Biochemist: What are the two sequences?

Structural biologist: The target is subunit F of the V/A-type H+-transporting ATPase from Saccharopolyspora: MGTVVAIGEWARVQGWGLVGVEIRGGEDAAAVQLSWDSLGDDVSVVILTPAAAEALDHRLDGSALPLVAVMPP

The starting binder is an antibody Fv: VH: QVQLVQSGAEVKKPGSSVKVSCKASGYTFAIYAMHWVRQAPGQGLEWIGWIITFFGEIEYNEKFKGKATITADESTNTAYMELSSLRSEDTAVYYCARSSFLSGGAYWGQGTLVTVSS VL: DIQMTQSPSTLSASVGDRVTITCRSSQSLYNEEVKNRLEWYQQKPGKAPKLLIYKASRLQSGVPARFSGSGSGTEFTLTISSLQPDDFATYYCFQNTYYPYTFGQGTKVEVK

Numbering runs sequentially along each chain and follows no antibody scheme. All structures and binding effects here are predictions from computer-built interfaces, not measurements.

Biochemist: What does the site look like?

Structural biologist: The target's strands present hydrophobic residues, Val45, Ile47 and Leu67 through Val70, followed by a loop of Met71, Pro72 and Pro73. Its helices contribute Arg12, Trp16, Pro50, Ala51, Ala53, Glu54 and Leu60, and other loops add the acidic Glu9, Asp57 and Asp61. In the starting model, VH covers mostly nonpolar surface, while VL forms salt bridges with target Arg12, Glu54 and Asp57. Each round is compared with the parent sequence, meaning the best design so far.

Biochemist: The first round is VL Glu33Asp. What happens?

Structural biologist: It is predicted to be tolerated, with no gain, so the parent sequence stays. In CDR-L1, the glutamate pairs with target Arg12 and rests against Pro50 and Ala51. The shorter aspartate keeps only Ala51 and sits near the like charge of target Glu9. That looks unfavorable, but VL Lys35 picks up a contact with target Glu54 as VH Leu102 loses one, and the salt bridge appears dispensable here.

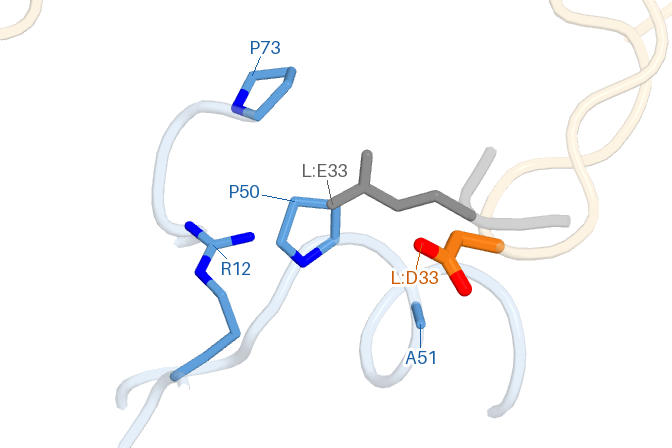
VL Glu33Asp beside target Arg12, Pro50, Ala51 and Pro73, with the old side chain gray, the new one orange and target residues blue. Throughout, dashed lines are the polar contacts of just the one model drawn; the text goes by what most predictions agree on, which may be fewer bonds.

Biochemist: What about VH Ile31Val + Ile52Asp + Leu102Thr?

Structural biologist: That set is predicted to be damaging and is dropped. In CDR-H1, Val31 keeps target Ala69 but loses Leu67, which VH Thr28 now meets. In CDR-H2, Asp52 gives up the isoleucine's contact with target Pro72 and only grazes Val70. In CDR-H3, Thr102 loses the leucine's hold on target Ala53, Glu54 and Asp57. Trading hydrophobic contact for polar groups without partners is a plausible cost, though no substitution can be singled out.

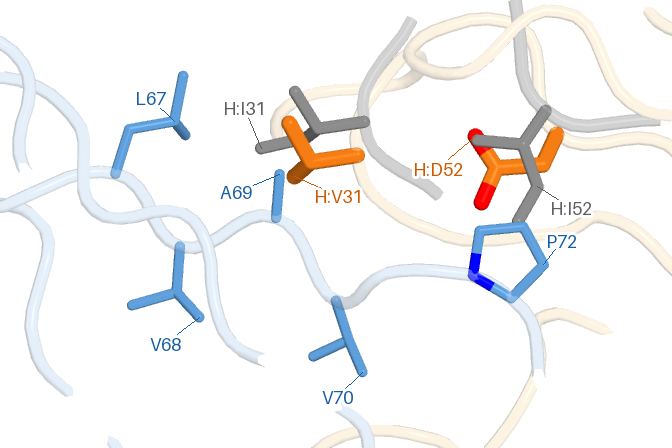
VH Ile31Val and Ile52Asp with target Leu67, Val68, Ala69, Val70 and Pro72.

Biochemist: And VH Phe55Trp with VL Val34Thr + Arg58Lys?

Structural biologist: The prediction is severely damaging, and the Fv can no longer be placed reliably. In the parent sequence, Phe55 of CDR-H2 nestles among target Trp16, Ile47, Ala69, Val70, Met71 and Pro72, where tryptophan may be too bulky. Val34 in CDR-L1 only brushes the target, whereas Arg58 in CDR-L2 pairs with target Asp57. Lysine keeps the charge but changes its reach and geometry, so it could contribute too.

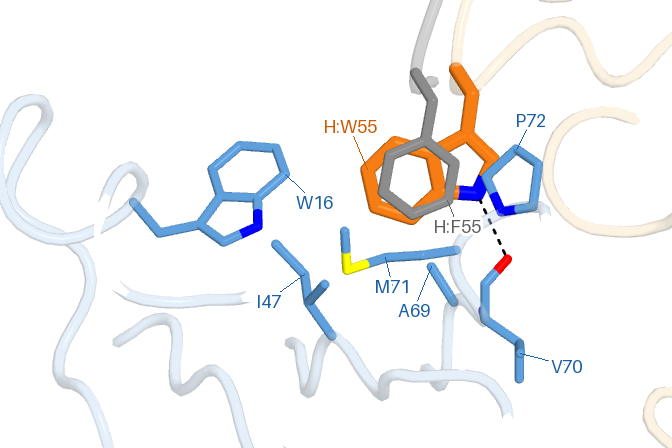
VH Phe55Trp with target Trp16, Ile47 and Ala69 through Pro72.

Biochemist: How does VH Phe101Ala with VL Glu33Asp + Val34Gly fare?

Structural biologist: It is predicted to be tolerated, about level with the parent sequence, which is kept. Phe101 in CDR-H3 lies against target Leu60, Val68 and Val70, and alanine retains only Leu60. This time VL Asp33 does pair with target Arg12, and it touches Pro50 and Pro73. VL Gly34, like the valine, makes only a marginal contact. I infer that position 101 does not need an aromatic ring, although the other substitutions could mask a cost.

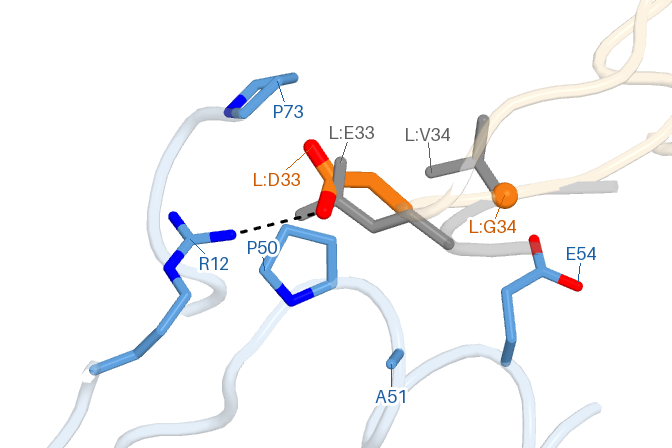
VL Glu33Asp and Val34Gly with target Arg12, Pro50, Ala51, Glu54 and Pro73.

Biochemist: Next is VH Phe54Tyr with VL Arg58Gln.

Structural biologist: This pair is predicted to be highly damaging, leaving no trustworthy binding mode. Phe54 in CDR-H2 sits on target Ile47 and Ala69, a nonpolar surface that may have little to offer a hydroxyl. Glutamine, being neutral, cannot replace the arginine's salt bridge to target Asp57. Either could account for the result.

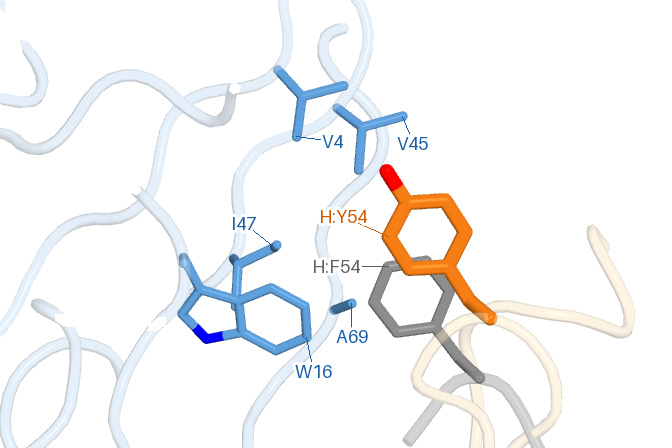
VH Phe54Tyr with target Val4, Trp16, Val45, Ile47 and Ala69.

Biochemist: What comes of VL Glu33Tyr + Lys55Phe + Arg58Tyr?

Structural biologist: They are predicted to be very damaging, and the docking becomes uncertain. All three original residues form salt bridges: Glu33 with target Arg12, Lys55 of CDR-L2 with target Glu54 and Asp57, and Arg58 with target Asp57. Aromatic rings remove those charges and add bulk, probably a poor match for such a charged surface.

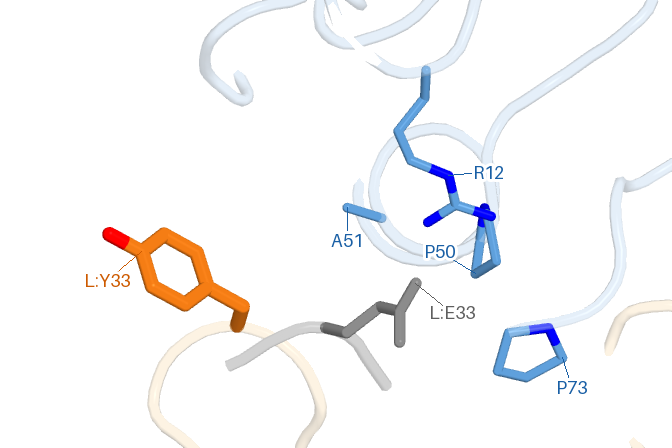
VL Glu33Tyr, overlaid on the parent sequence's pose, with target Arg12, Pro50, Ala51 and Pro73.

Biochemist: And VH Thr28Met + Phe55Leu?

Structural biologist: Here too the predicted effect is severely damaging, with no dependable placement. Thr28 in CDR-H1 only skims target Leu67, so I suspect position 55 more. Leucine is hydrophobic, but it lacks the broad, flat ring that spans the surface from target Trp16 to Pro72. A role for the methionine is not excluded.

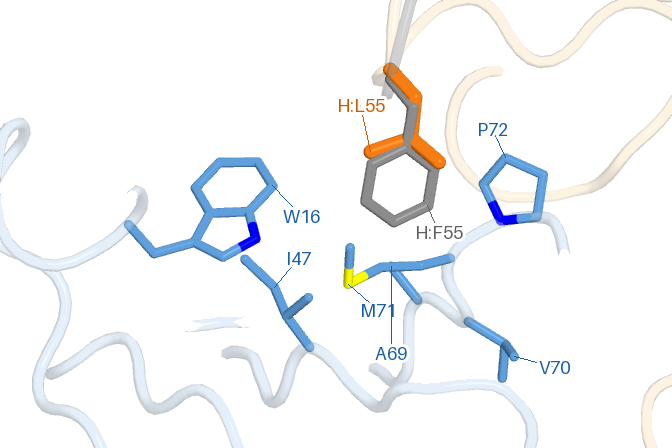
VH Phe55Leu, overlaid on the parent sequence's pose, with target Trp16, Ile47 and Ala69 through Pro72.

Biochemist: What does VH Phe101Leu + Gly105Leu do?

Structural biologist: It is predicted to be advantageous and becomes the parent sequence. Leu101 keeps target Val68 and Val70 but lets go of Leu60, and VH Leu102 loses target Glu54. Position 105, also in CDR-H3, has no persistent target contact before or after. The contacts therefore don't explain the gain. Leucine might fit the valines more comfortably, or replacing a flexible glycine might steady the loop.

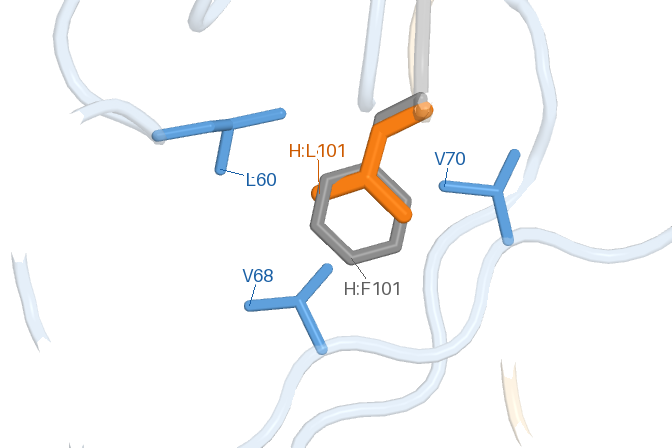
VH Phe101Leu with target Leu60, Val68 and Val70.

Biochemist: How about VH Phe55Val + Leu102Lys?

Structural biologist: A heavily damaging effect is predicted, and no convincing complex emerges. Valine is probably too short to fill the space Phe55 occupies. Leu102 lies against target Ala53 and Asp57, and although lysine could in principle pair with that aspartate, it also replaces a branched hydrophobic side chain. The parent sequence stands.

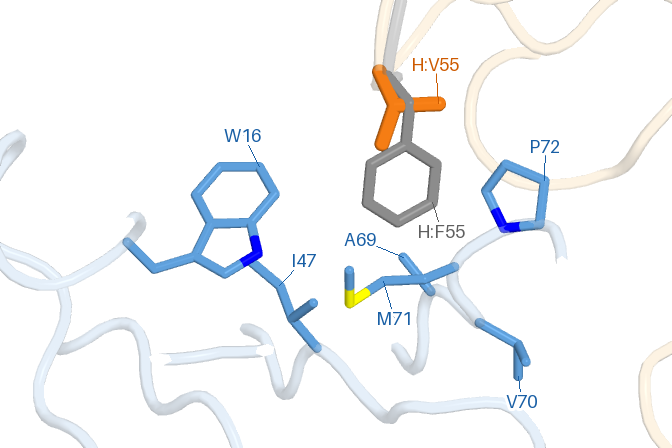
VH Phe55Val, overlaid on the parent sequence's pose, with target Trp16, Ile47 and Ala69 through Pro72.

Biochemist: What about VH Ile31Val on its own?

Structural biologist: Alone, it is predicted to be advantageous, and it is carried forward. Valine touches target Leu67 and Ala69 just as isoleucine does, so the contacts give no clear reason; the smaller side chain may simply sit more easily against the strand. This suggests that the second round suffered from its other substitutions, though the parent sequence was different then.

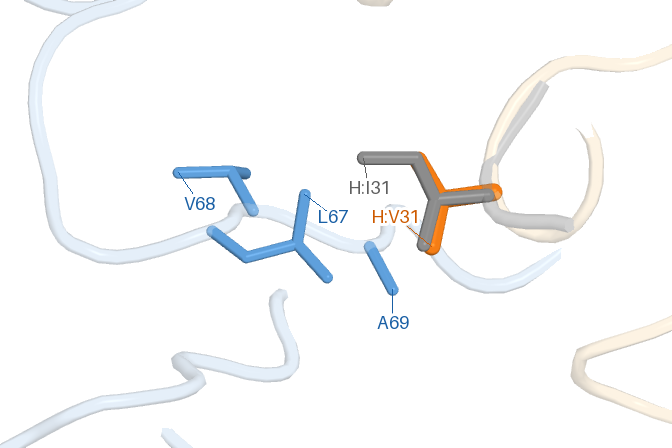
VH Ile31Val with target Leu67, Val68 and Ala69.

Biochemist: Then VH Phe55Tyr + Leu102Arg?

Structural biologist: The combination is predicted to be strongly damaging, which its contacts do not explain. Tyr55 keeps all the phenylalanine's partners and adds hydrogen bonds to the backbone of target Ala69 and Met71. Arg102 loses target Ala53 but forms salt bridges with Asp57 and Asp61. Polar groups must shed water to enter an interface, and perhaps these bonds do not repay that cost. More interactions need not mean a better design.

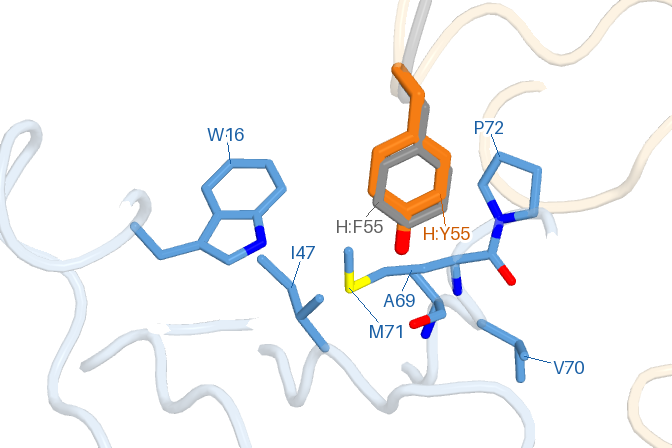
VH Phe55Tyr with target Trp16, Ile47 and Ala69 through Pro72.

Biochemist: What follows from VH Leu102Ile with VL Arg37Phe + Arg58Asn?

Structural biologist: That round is predicted to be damaging. Ile102 stays on target Asp57 and exchanges Ala53 for Leu60. In CDR-L1, Phe37 hardly reaches target Glu54, with which the arginine forms a salt bridge, and VL Asn58 loses the pairing with target Asp57. Removing positive charge opposite this acidic patch seems the likeliest cause.

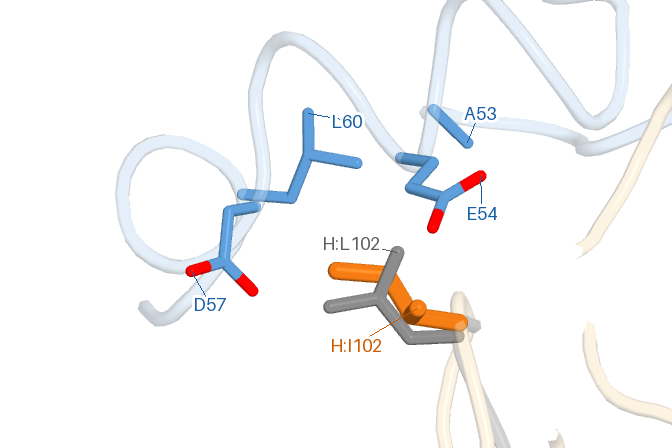
VH Leu102Ile with target Ala53, Glu54, Asp57 and Leu60.

Biochemist: And VH Phe54Leu?

Structural biologist: This single substitution is predicted to be severely damaging. In the current parent sequence, the ring covers target Val45, Ile47 and Ala69, while leucine makes only a glancing contact with Ala69. Hydrophobicity alone seems insufficient. Taken with the earlier tyrosine variant, this suggests a need for a ring that is both broad and nonpolar.

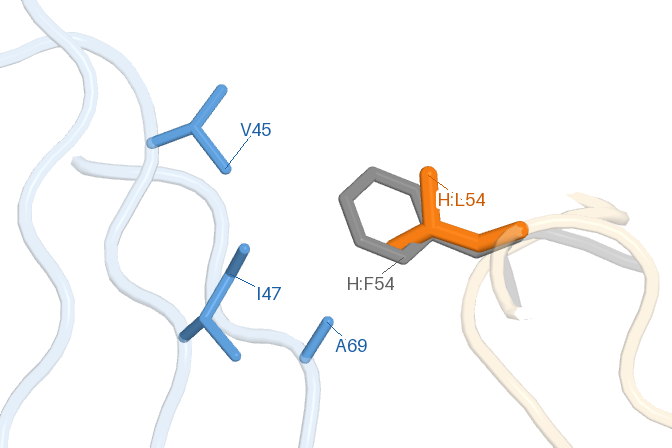
VH Phe54Leu with target Val45, Ile47 and Ala69.

Biochemist: How does VH Leu101Ser with VL Tyr99Val turn out?

Structural biologist: Damaging is the prediction, so neither is kept. Ser101 exchanges the leucine's packing against target Val68 and Val70 for faint contacts with those residues, Ala53 and Leu60. In CDR-L3, Val99 loses the tyrosine's light touch on target Pro73. Since alanine at 101 is tolerated in an earlier combination, serine's polarity may matter more than its size, or the cost may lie at VL 99.

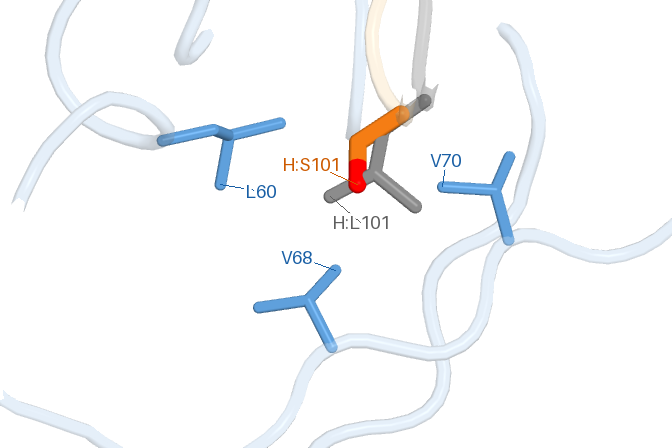
VH Leu101Ser with target Leu60, Val68 and Val70.

Biochemist: What of VH Ala33Tyr with VL Tyr30Ser + Tyr99Phe?

Structural biologist: These are predicted to be advantageous and form the new parent sequence. In CDR-H1, Ala33 has no lasting target contact, whereas tyrosine reaches target Pro72 and hydrogen-bonds to the backbone of Val70 and Met71. VL Phe99 now rests properly against target Pro73, and position 30 in CDR-L1 remains out of steady contact. VL Val34 also gains a contact with target Glu54, and VL Lys35 a backbone hydrogen bond to it. Rings stack well against prolines, which may help, but the credit belongs to the set.

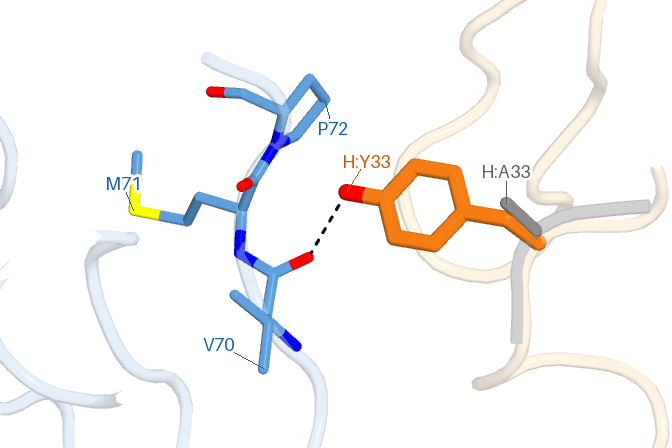
VH Ala33Tyr with target Val70, Met71 and Pro72.

Biochemist: Which design is best overall?

Structural biologist: That one, carrying VH Ile31Val + Ala33Tyr + Phe101Leu + Gly105Leu and VL Tyr30Ser + Tyr99Phe. Together they are predicted to be strongly advantageous over the start, and the interface is modelled with confidence.

Its sequence is: VH: QVQLVQSGAEVKKPGSSVKVSCKASGYTFAVYYMHWVRQAPGQGLEWIGWIITFFGEIEYNEKFKGKATITADESTNTAYMELSSLRSEDTAVYYCARSSLLSGLAYWGQGTLVTVSS VL: DIQMTQSPSTLSASVGDRVTITCRSSQSLSNEEVKNRLEWYQQKPGKAPKLLIYKASRLQSGVPARFSGSGSGTEFTLTISSLQPDDFATYYCFQNTYFPYTFGQGTKVEVK

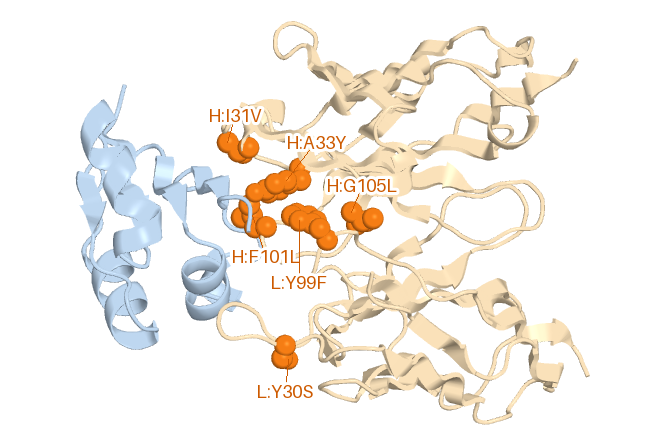
The whole final complex, with the target pale blue, the binder pale orange and side chains that differ from the start as orange spheres.

Biochemist: So what does this target want from a binder?

Structural biologist: The predictions favor a hydrophobic VH surface flanked by VL charges. Phenylalanines at VH 54 and 55 cover the target's strands and Trp16. The evidence is direct for 54, while 55 is only ever changed alongside other positions. Around them, the models favor valine at VH 31, leucines at VH 101 and 102, and rings facing the target's prolines: VH Tyr33 and Trp50 at Pro72, and VL Phe99 at Pro73. VL Arg37, Lys55 and Arg58 supply positive charge opposite target Glu54 and Asp57, while VL 33 accepts either acidic residue near target Arg12.

The predictions argue against resizing either phenylalanine or adding a hydroxyl to it, against polar or charged replacements at VH 52, 101 and 102, and against stripping the VL positive charges, although most of those warnings rest on combined substitutions.